Interviewer: A glycine sits within a helix at this binding site, leaving a gap among bulkier neighbors. The target is Holliday junction resolvase (Hjc) from Bacillota, and the binder is an 86-residue minibinder.

The target sequence is: MAEKDIVTAILRYLGTIPGCFCFKEHGGMYGTAGIPDIIACIGGRFVAFEVKTPSGKLTKLQEKTLQKIIEAGGNACKVTCLAEAKTIVNGIIRLENEEDLAL

The starting binder is: SPFDDLMKILDPYLGLARKAKSQKEANEILEKFLEALSKLLKKVEEQIEELKEEGDSSDNVSAVRLLSVAKNLIERAQRIARKMMQ

Here is the predicted structure of the unmutated complex.
């Protein structure tokens, strides 16, 4: 499966989630370098995915950007398939629901 | 995965705590929940340290990032439990 197909599948999945705003970063000549492929806000949580095939490697710039997002309190990592993205997002959603019930 | 392990801990404990007939019973369940979360967190932290000791290969750095996301979720679960004990 090509990277673009994985990105499309993840965006389609995120589009089914209430309270999720997401988009594909299209980086242009004027865009910030190293920004992850997918940016999402899920229940107020920042989520960023760099999408690679299973053999794909992050560049040093991409890894630095993911690290900066984590240091800021966001959720950022490489994903290689829809299932990995779903696992992470379901965890985030579950904790949002549990936190709401605890209030 | 650490995310699956977290879900396996969340499911039984939070349901039982919410069905408890008293705050004392809820707190007893939540203390066991926090203990389970602490064990999972320690395991994840040990995995992160092992990967860092192996070096900074692209695969190791990617695994550390994934484990760091899981660590943050586990810590959020701990905070939720402490809030429920109030």
């Amino acid at each position: 499966m090509a990277e673009k197909d994985i990105v499309t599948a993840i965006l389609r999945y995120l589009g089914t989630i209430p309270g999720c705003f997401c988009f594909k970063e299209h980086g242009g000549m004027y865009g910030t370098a190293g920004i992850p492929d997918i940016i999402a806000c899920i229940g107020g949580r920042f989520v960023a995915f760099e999408v690679k095939t299973p053999s794909g490697k992050l560049t040093k710039l991409q890894e630095k950007t993911l690290q900066k997002i984590i240091e800021a309190g966001g959720n950022a990592c490489k994903v290689t398939c829809l299932a990995e993205a779903k696992t992470i997002v379901n965890g985030i959603i579950r904790l949002e629901n549990e936190e709401d019930l605890a209030l | 995965s650490p995310f699956d392990d977290l879900m396996k801990i969340l499911d039984p404990y939070l349901g039982l705590a919410r069905k408890a007939k008293s705050q004392k019973e809820a707190n007893e369940i939540l203390e066991k929940f926090l203990e389970a979360l602490s064990k999972l967190l320690k395991k994840v932290e040990e995995q992160i340290e092992e990967l860092k000791e192996e070096g900074d290969s692209s695969d190791n750095v990617s695994a550390v990032r994934l484990l760091s996301v899981a660590k943050n979720l586990i810590e959020r679960a701990q905070r939720i439990a402490r809030k429920m004990m109030q």

How do they meet?

Designer: Every structure and binding outcome here is computed rather than measured. The glycine is the target's G91, flanked by hydrophobic I88, I92 and L95, with charged R94, E96, E98 and E99 along the same helix. Binder helices 1 and 3 lie against this stretch, and helix 3 continues toward the target's E63 and Q67.

Interviewer: Each candidate is compared with the current lead, initially the starting binder. What does the substitution R18->K do?

Designer: R18, in binder helix 1, forms a salt bridge with the target's E98, hydrogen-bonds to its backbone and rests against L101. The candidate scores below the lead. Lysine keeps only the salt bridge, which suggests that charge alone cannot replace arginine's broad, hydrogen-bonding tip.

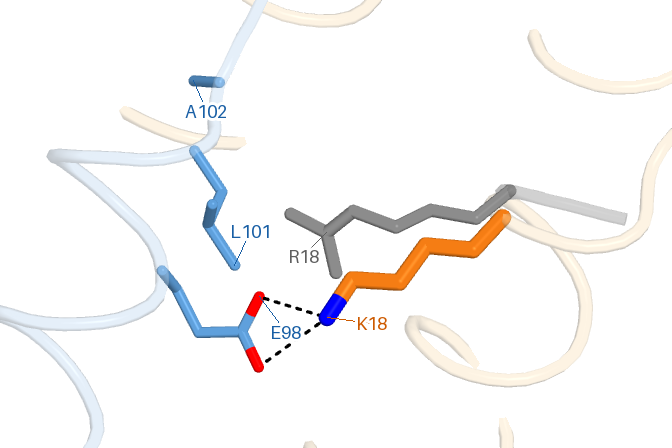
R18->K is shown with the old side chain in gray, the new one in orange, and target residues E98, L101 and A102 in blue. Dashes in these pictures mark polar contacts in a single prediction; only those that persist from model to model count as bonds in the text.

Interviewer: And L10->A, in the same helix?

Designer: L10 lies against the target's R94 and L95. This substitution is expected to reduce affinity greatly. Alanine only grazes R94, probably leaving empty space where leucine supplies hydrophobic packing.

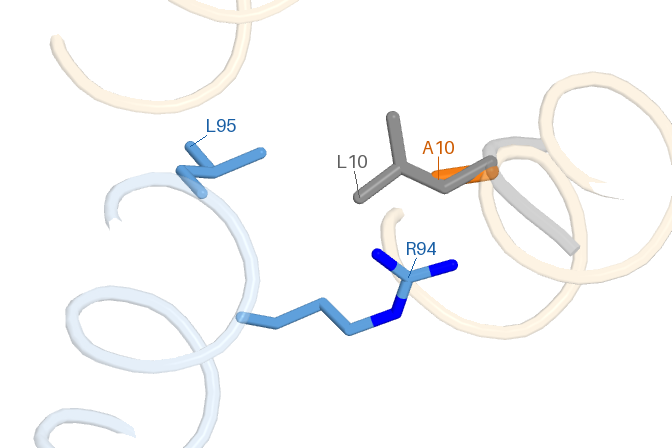
L10->A is shown beside target residues R94 and L95.

Interviewer: What about S62->W in helix 3?

Designer: S62 makes only glancing contact with the target's L58, E63 and K78. Tryptophan is computed to be strongly unfavorable. It presses against target L58, E63 and L66, and binder D59 gains a salt bridge to target K78. But binder V61, V69 and M84 lose their packing, so the large ring may disturb how the whole helix sits.

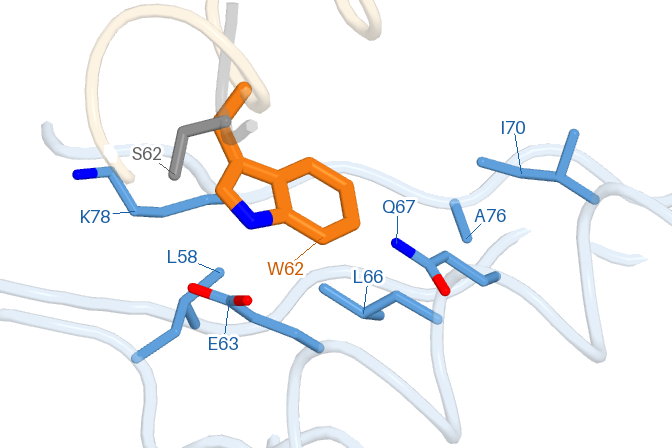
S62->W appears among target residues including L58, E63, L66 and K78.

Interviewer: How does D11->P fare?

Designer: D11, in helix 1, forms a salt bridge with the target's R94. The candidate scores about level with the lead, which stays in place. Proline rests against R94, binder L10 gains contact with target E98, and binder M84 loses target A102. The new packing may offset both the lost charge pair and proline's usual cost to a helix.

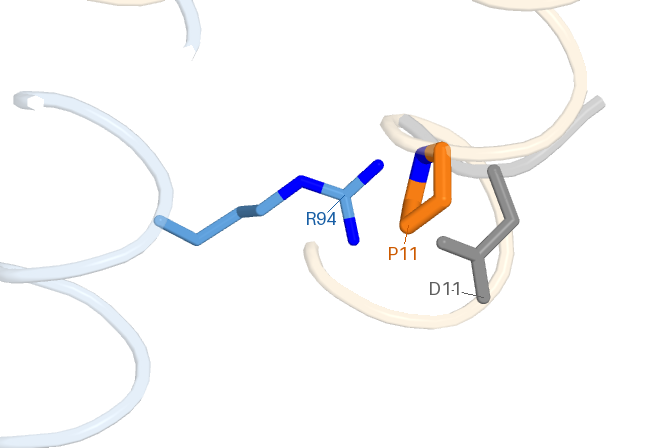
D11->P is drawn with target residue R94.

Interviewer: What happens with I80->L?

Designer: I80, in helix 3, touches the target's L95, E98 and E99. Predicted affinity is essentially unchanged, and the lead keeps isoleucine. Leucine retains E98 and E99 but loses L95, while binder L10, V61 and R65 also shed some packing. Its similar size and hydrophobicity may be enough, though the contacts don't explain why these losses cost so little.

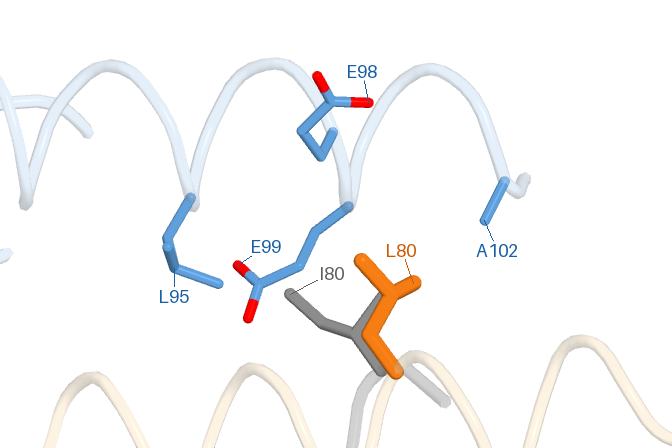
I80->L is shown with target residues L95, E98, E99 and A102.

Interviewer: And R76->P, a turn away?

Designer: R76 forms salt bridges with the target's E96 and E99 and lies against L95 and the like-charged R45. This candidate scores far below the lead. Proline merely brushes R45, and binder M84 loses target A102. Losing the salt bridges probably hurts, and proline may also distort helix 3.

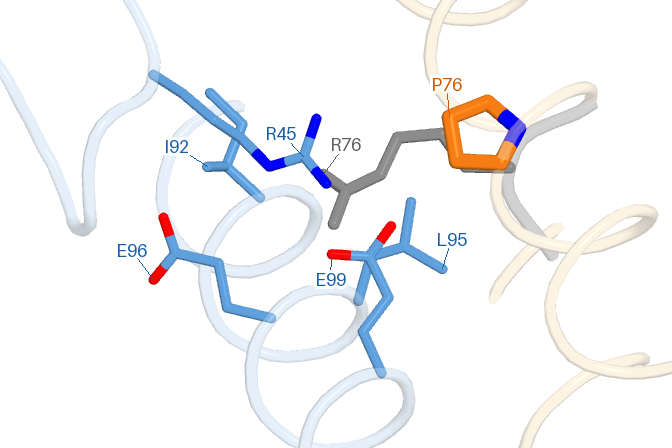
R76->P appears with target residues R45, I92, L95, E96 and E99.

Interviewer: What does L10->R give?

Designer: It replaces the leucine resting on the target's R94 and L95, and is computed to be highly unfavorable. No reliable bound arrangement emerges, so there are no new contacts to describe. A positive charge beside R94 is a plausible problem. Together with alanine, this points to a need for a substantial nonpolar side chain.

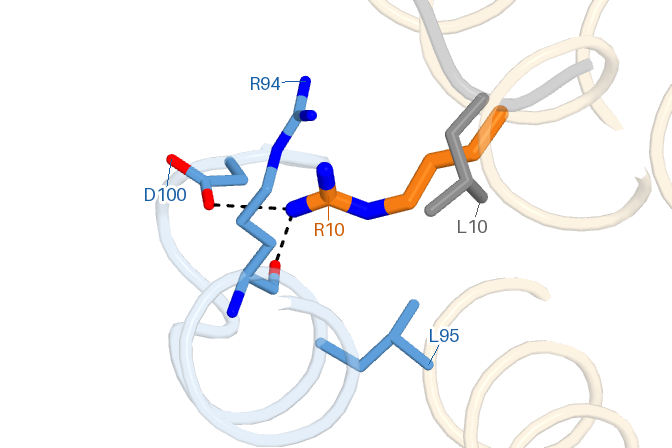
L10->R is drawn near target residues R94, L95 and D100.

Interviewer: How about F3->L?

Designer: F3, at the start of helix 1, covers the target's T87 and I88. The substitution is expected to reduce affinity. Leucine reaches the same residues, so the contacts alone don't explain it. The aromatic ring may simply bury more surface.

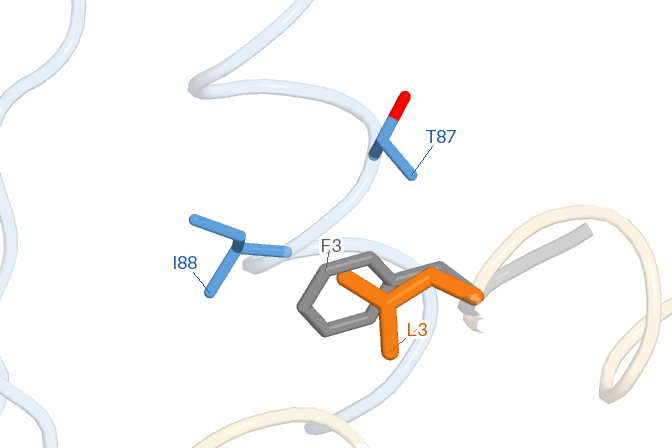
F3->L is shown against target residues T87 and I88.

Interviewer: And L73->F?

Designer: L73, in helix 3, sits over the target's G91, I92 and L95. The candidate scores above the starting binder and becomes the current lead. Phenylalanine keeps those partners, and its flat ring probably fills the space over the glycine more completely. Elsewhere, binder L66 moves its contact from target I88 to C77, while binder L10 and V69 loosen from target L95 and N75, respectively.

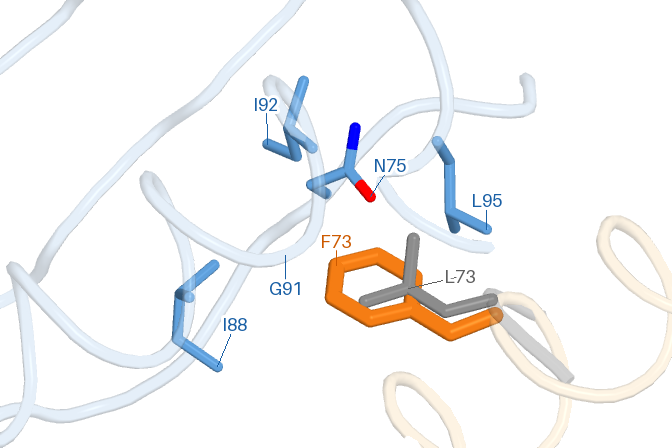
L73->F appears with target residues N75, I88, G91, I92 and L95.

Interviewer: With F73 carried forward, what does R76->Q do?

Designer: R76 still pairs with the target's E96 and E99 and touches L95, close to R45. Glutamine is computed to be unfavorable. It keeps L95 and hydrogen-bonds to the same glutamates, and binder L10 regains target L95. Neutral hydrogen bonds seem a weaker match for this acidic patch, even with the repulsion from R45 removed.

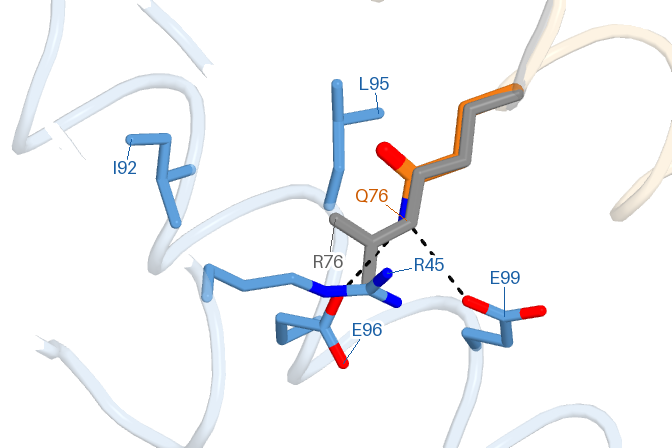
R76->Q is drawn with target residues R45, I92, L95, E96 and E99.

Interviewer: What about V69->L?

Designer: In the current lead, V69 of helix 3 only skims the target's I70, N75, A76 and I88. Leucine is expected to enhance affinity, and it joins F73 in the lead. It settles against I70, N75 and I88, so its extra length probably closes a gap. Binder R65 also gains contact with target E63 and loses its hydrogen bond to Q67, while binder L66 leaves target C77.

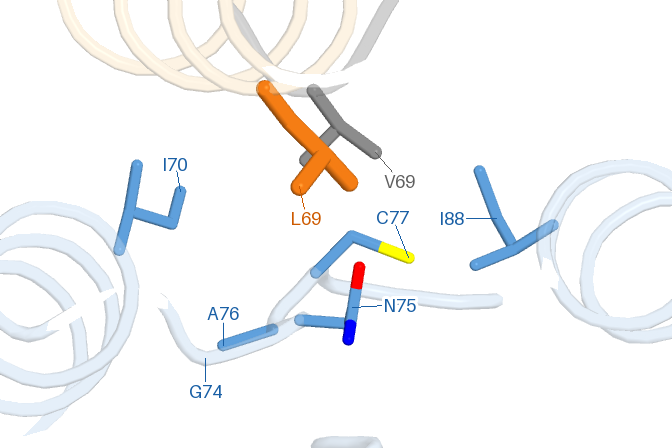
V69->L is shown among target residues including I70, N75, A76 and I88.

Interviewer: How does D11->Y compare with that lead?

Designer: D11 still has its salt bridge to the target's R94. The candidate scores far below the lead. Tyrosine lies against R94, but binder M7 and L10 lose that residue and binder F3 loses target T87, although L10 picks up target L95. Since proline is tolerated in the starting binder, the likelier culprit is a bulky ring displacing its neighbors, more than the missing charge.

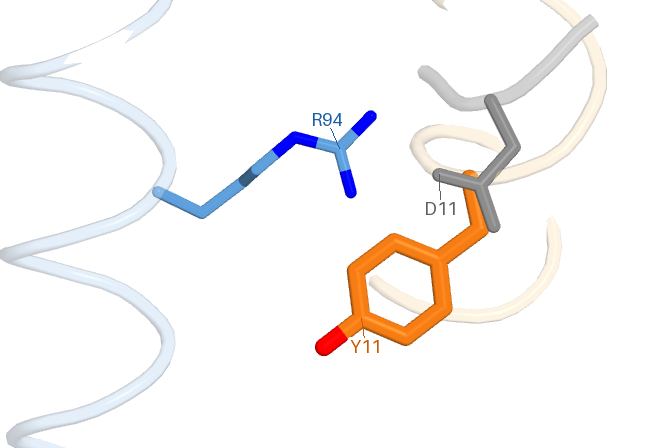
D11->Y appears beside target residue R94.

Interviewer: And I80->F?

Designer: I80 is nestled against the target's L95, E98 and E99. Phenylalanine is expected to reduce affinity sharply, and the prediction gives no dependable placement for the binder. Given leucine's neutral result, the space probably suits a medium aliphatic side chain and cannot take a ring.

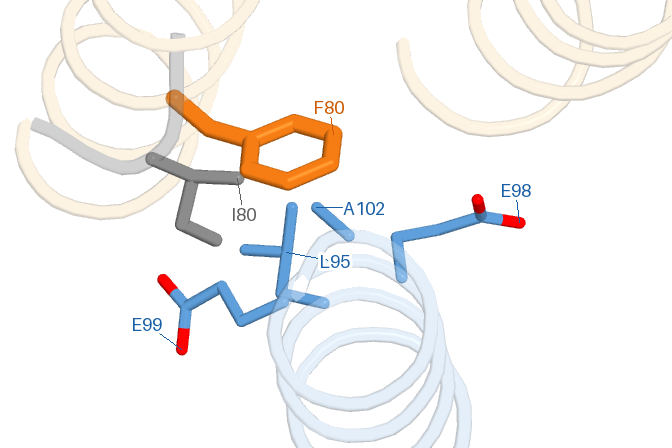
I80->F is drawn with target residues L95, E98, E99 and A102.

Interviewer: What happens with R18->I?

Designer: R18 holds the target's E98 by side chain and backbone, and touches L101. This substitution is computed to be strongly unfavorable. Isoleucine keeps only L101. Binder L10 gains a backbone hydrogen bond to target R94 and contact with L95, apparently too little to replace the hold on E98.

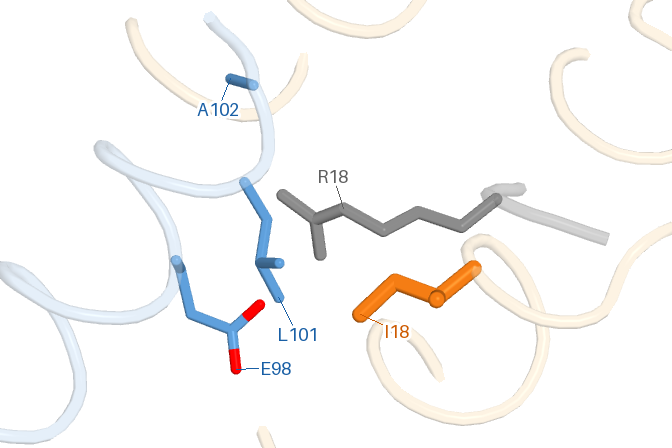
R18->I is shown near target residues E98, L101 and A102.

Interviewer: And R18->V?

Designer: The same arginine contacts with target E98 and L101 are involved. Valine scores far below the lead, and scarcely reaches either residue. Lysine's smaller penalty suggests that length and positive charge matter here, with arginine's hydrogen bonding and packing adding more.

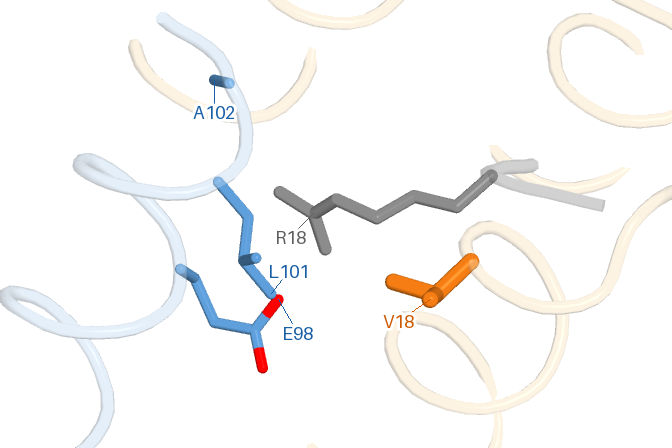
R18->V appears with target residues E98, L101 and A102.

Interviewer: What does R76->L do?

Designer: R76 bridges to the target's E96 and E99 while leaning on L95. Leucine is expected to reduce affinity greatly. It retains only L95, although binder L10, R65 and L69 gain contacts with target L95, Q67 and C77, respectively. The glutamates appear decisive: arginine pairs with them, glutamine hydrogen-bonds at a cost, and leucine and proline do neither.

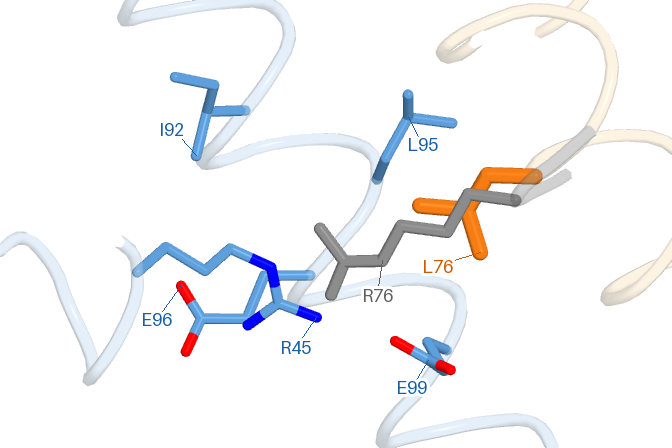
R76->L is drawn among target residues R45, I92, L95, E96 and E99.

Interviewer: How about R65->Q?

Designer: In the current lead, R65 of helix 3 lies along the target's E63, L66 and I70, with a salt bridge to E63. Glutamine is computed to be favorable and is carried forward. It hydrogen-bonds to the backbone of E63 and to target Q67, while still touching I70. Binder S58 gains packing against target K57, as does binder L66 against target C77. The shorter amide may fit this polar spot well enough to outweigh the lost salt bridge.

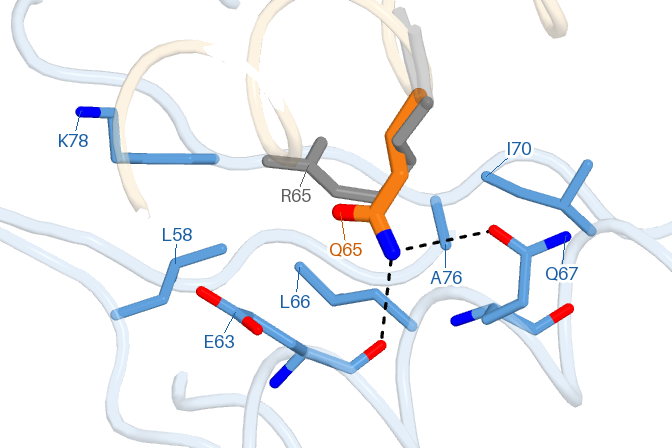
R65->Q is shown with target residues including E63, L66, Q67 and I70.

Interviewer: Which candidate ranks highest overall?

Designer: The one combining L73->F, V69->L and R65->Q, on successive turns of helix 3. It scores far above the starting binder, and its interface is predicted with confidence.

Its sequence is: SPFDDLMKILDPYLGLARKAKSQKEANEILEKFLEALSKLLKKVEEQIEELKEEGDSSDNVSAVQLLSLAKNFIERAQRIARKMMQ

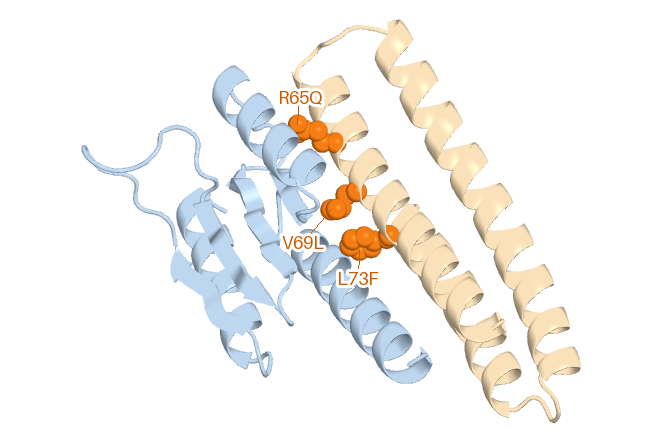
The final complex is shown with the target in pale blue, the binder in pale orange, and side chains that differ from the start as orange spheres.

Interviewer: So what does this target want from a binder?

Designer: The predictions favor a closely fitted hydrophobic center: an aromatic ring at binder position 73 over target G91, I92 and L95, and leucine at 69 reaching target N75 and I88. They also favor phenylalanine at binder position 3 against target T87 and I88, leucine at 10 against target R94, and isoleucine or leucine at 80 beside target E98 and E99.

Around that center, they favor arginine at binder position 18 for target E98, arginine at 76 for target E96 and E99, and glutamine at 65 for target Q67 and the E63 backbone. The salt bridge from binder position 11 appears replaceable.

On the binder, the predictions argue against bulky rings at 11, 62 and 80, a tiny or positively charged side chain at 10, and replacing either arginine, especially with a nonpolar residue. Added size is favored only where the target seems to leave room for it.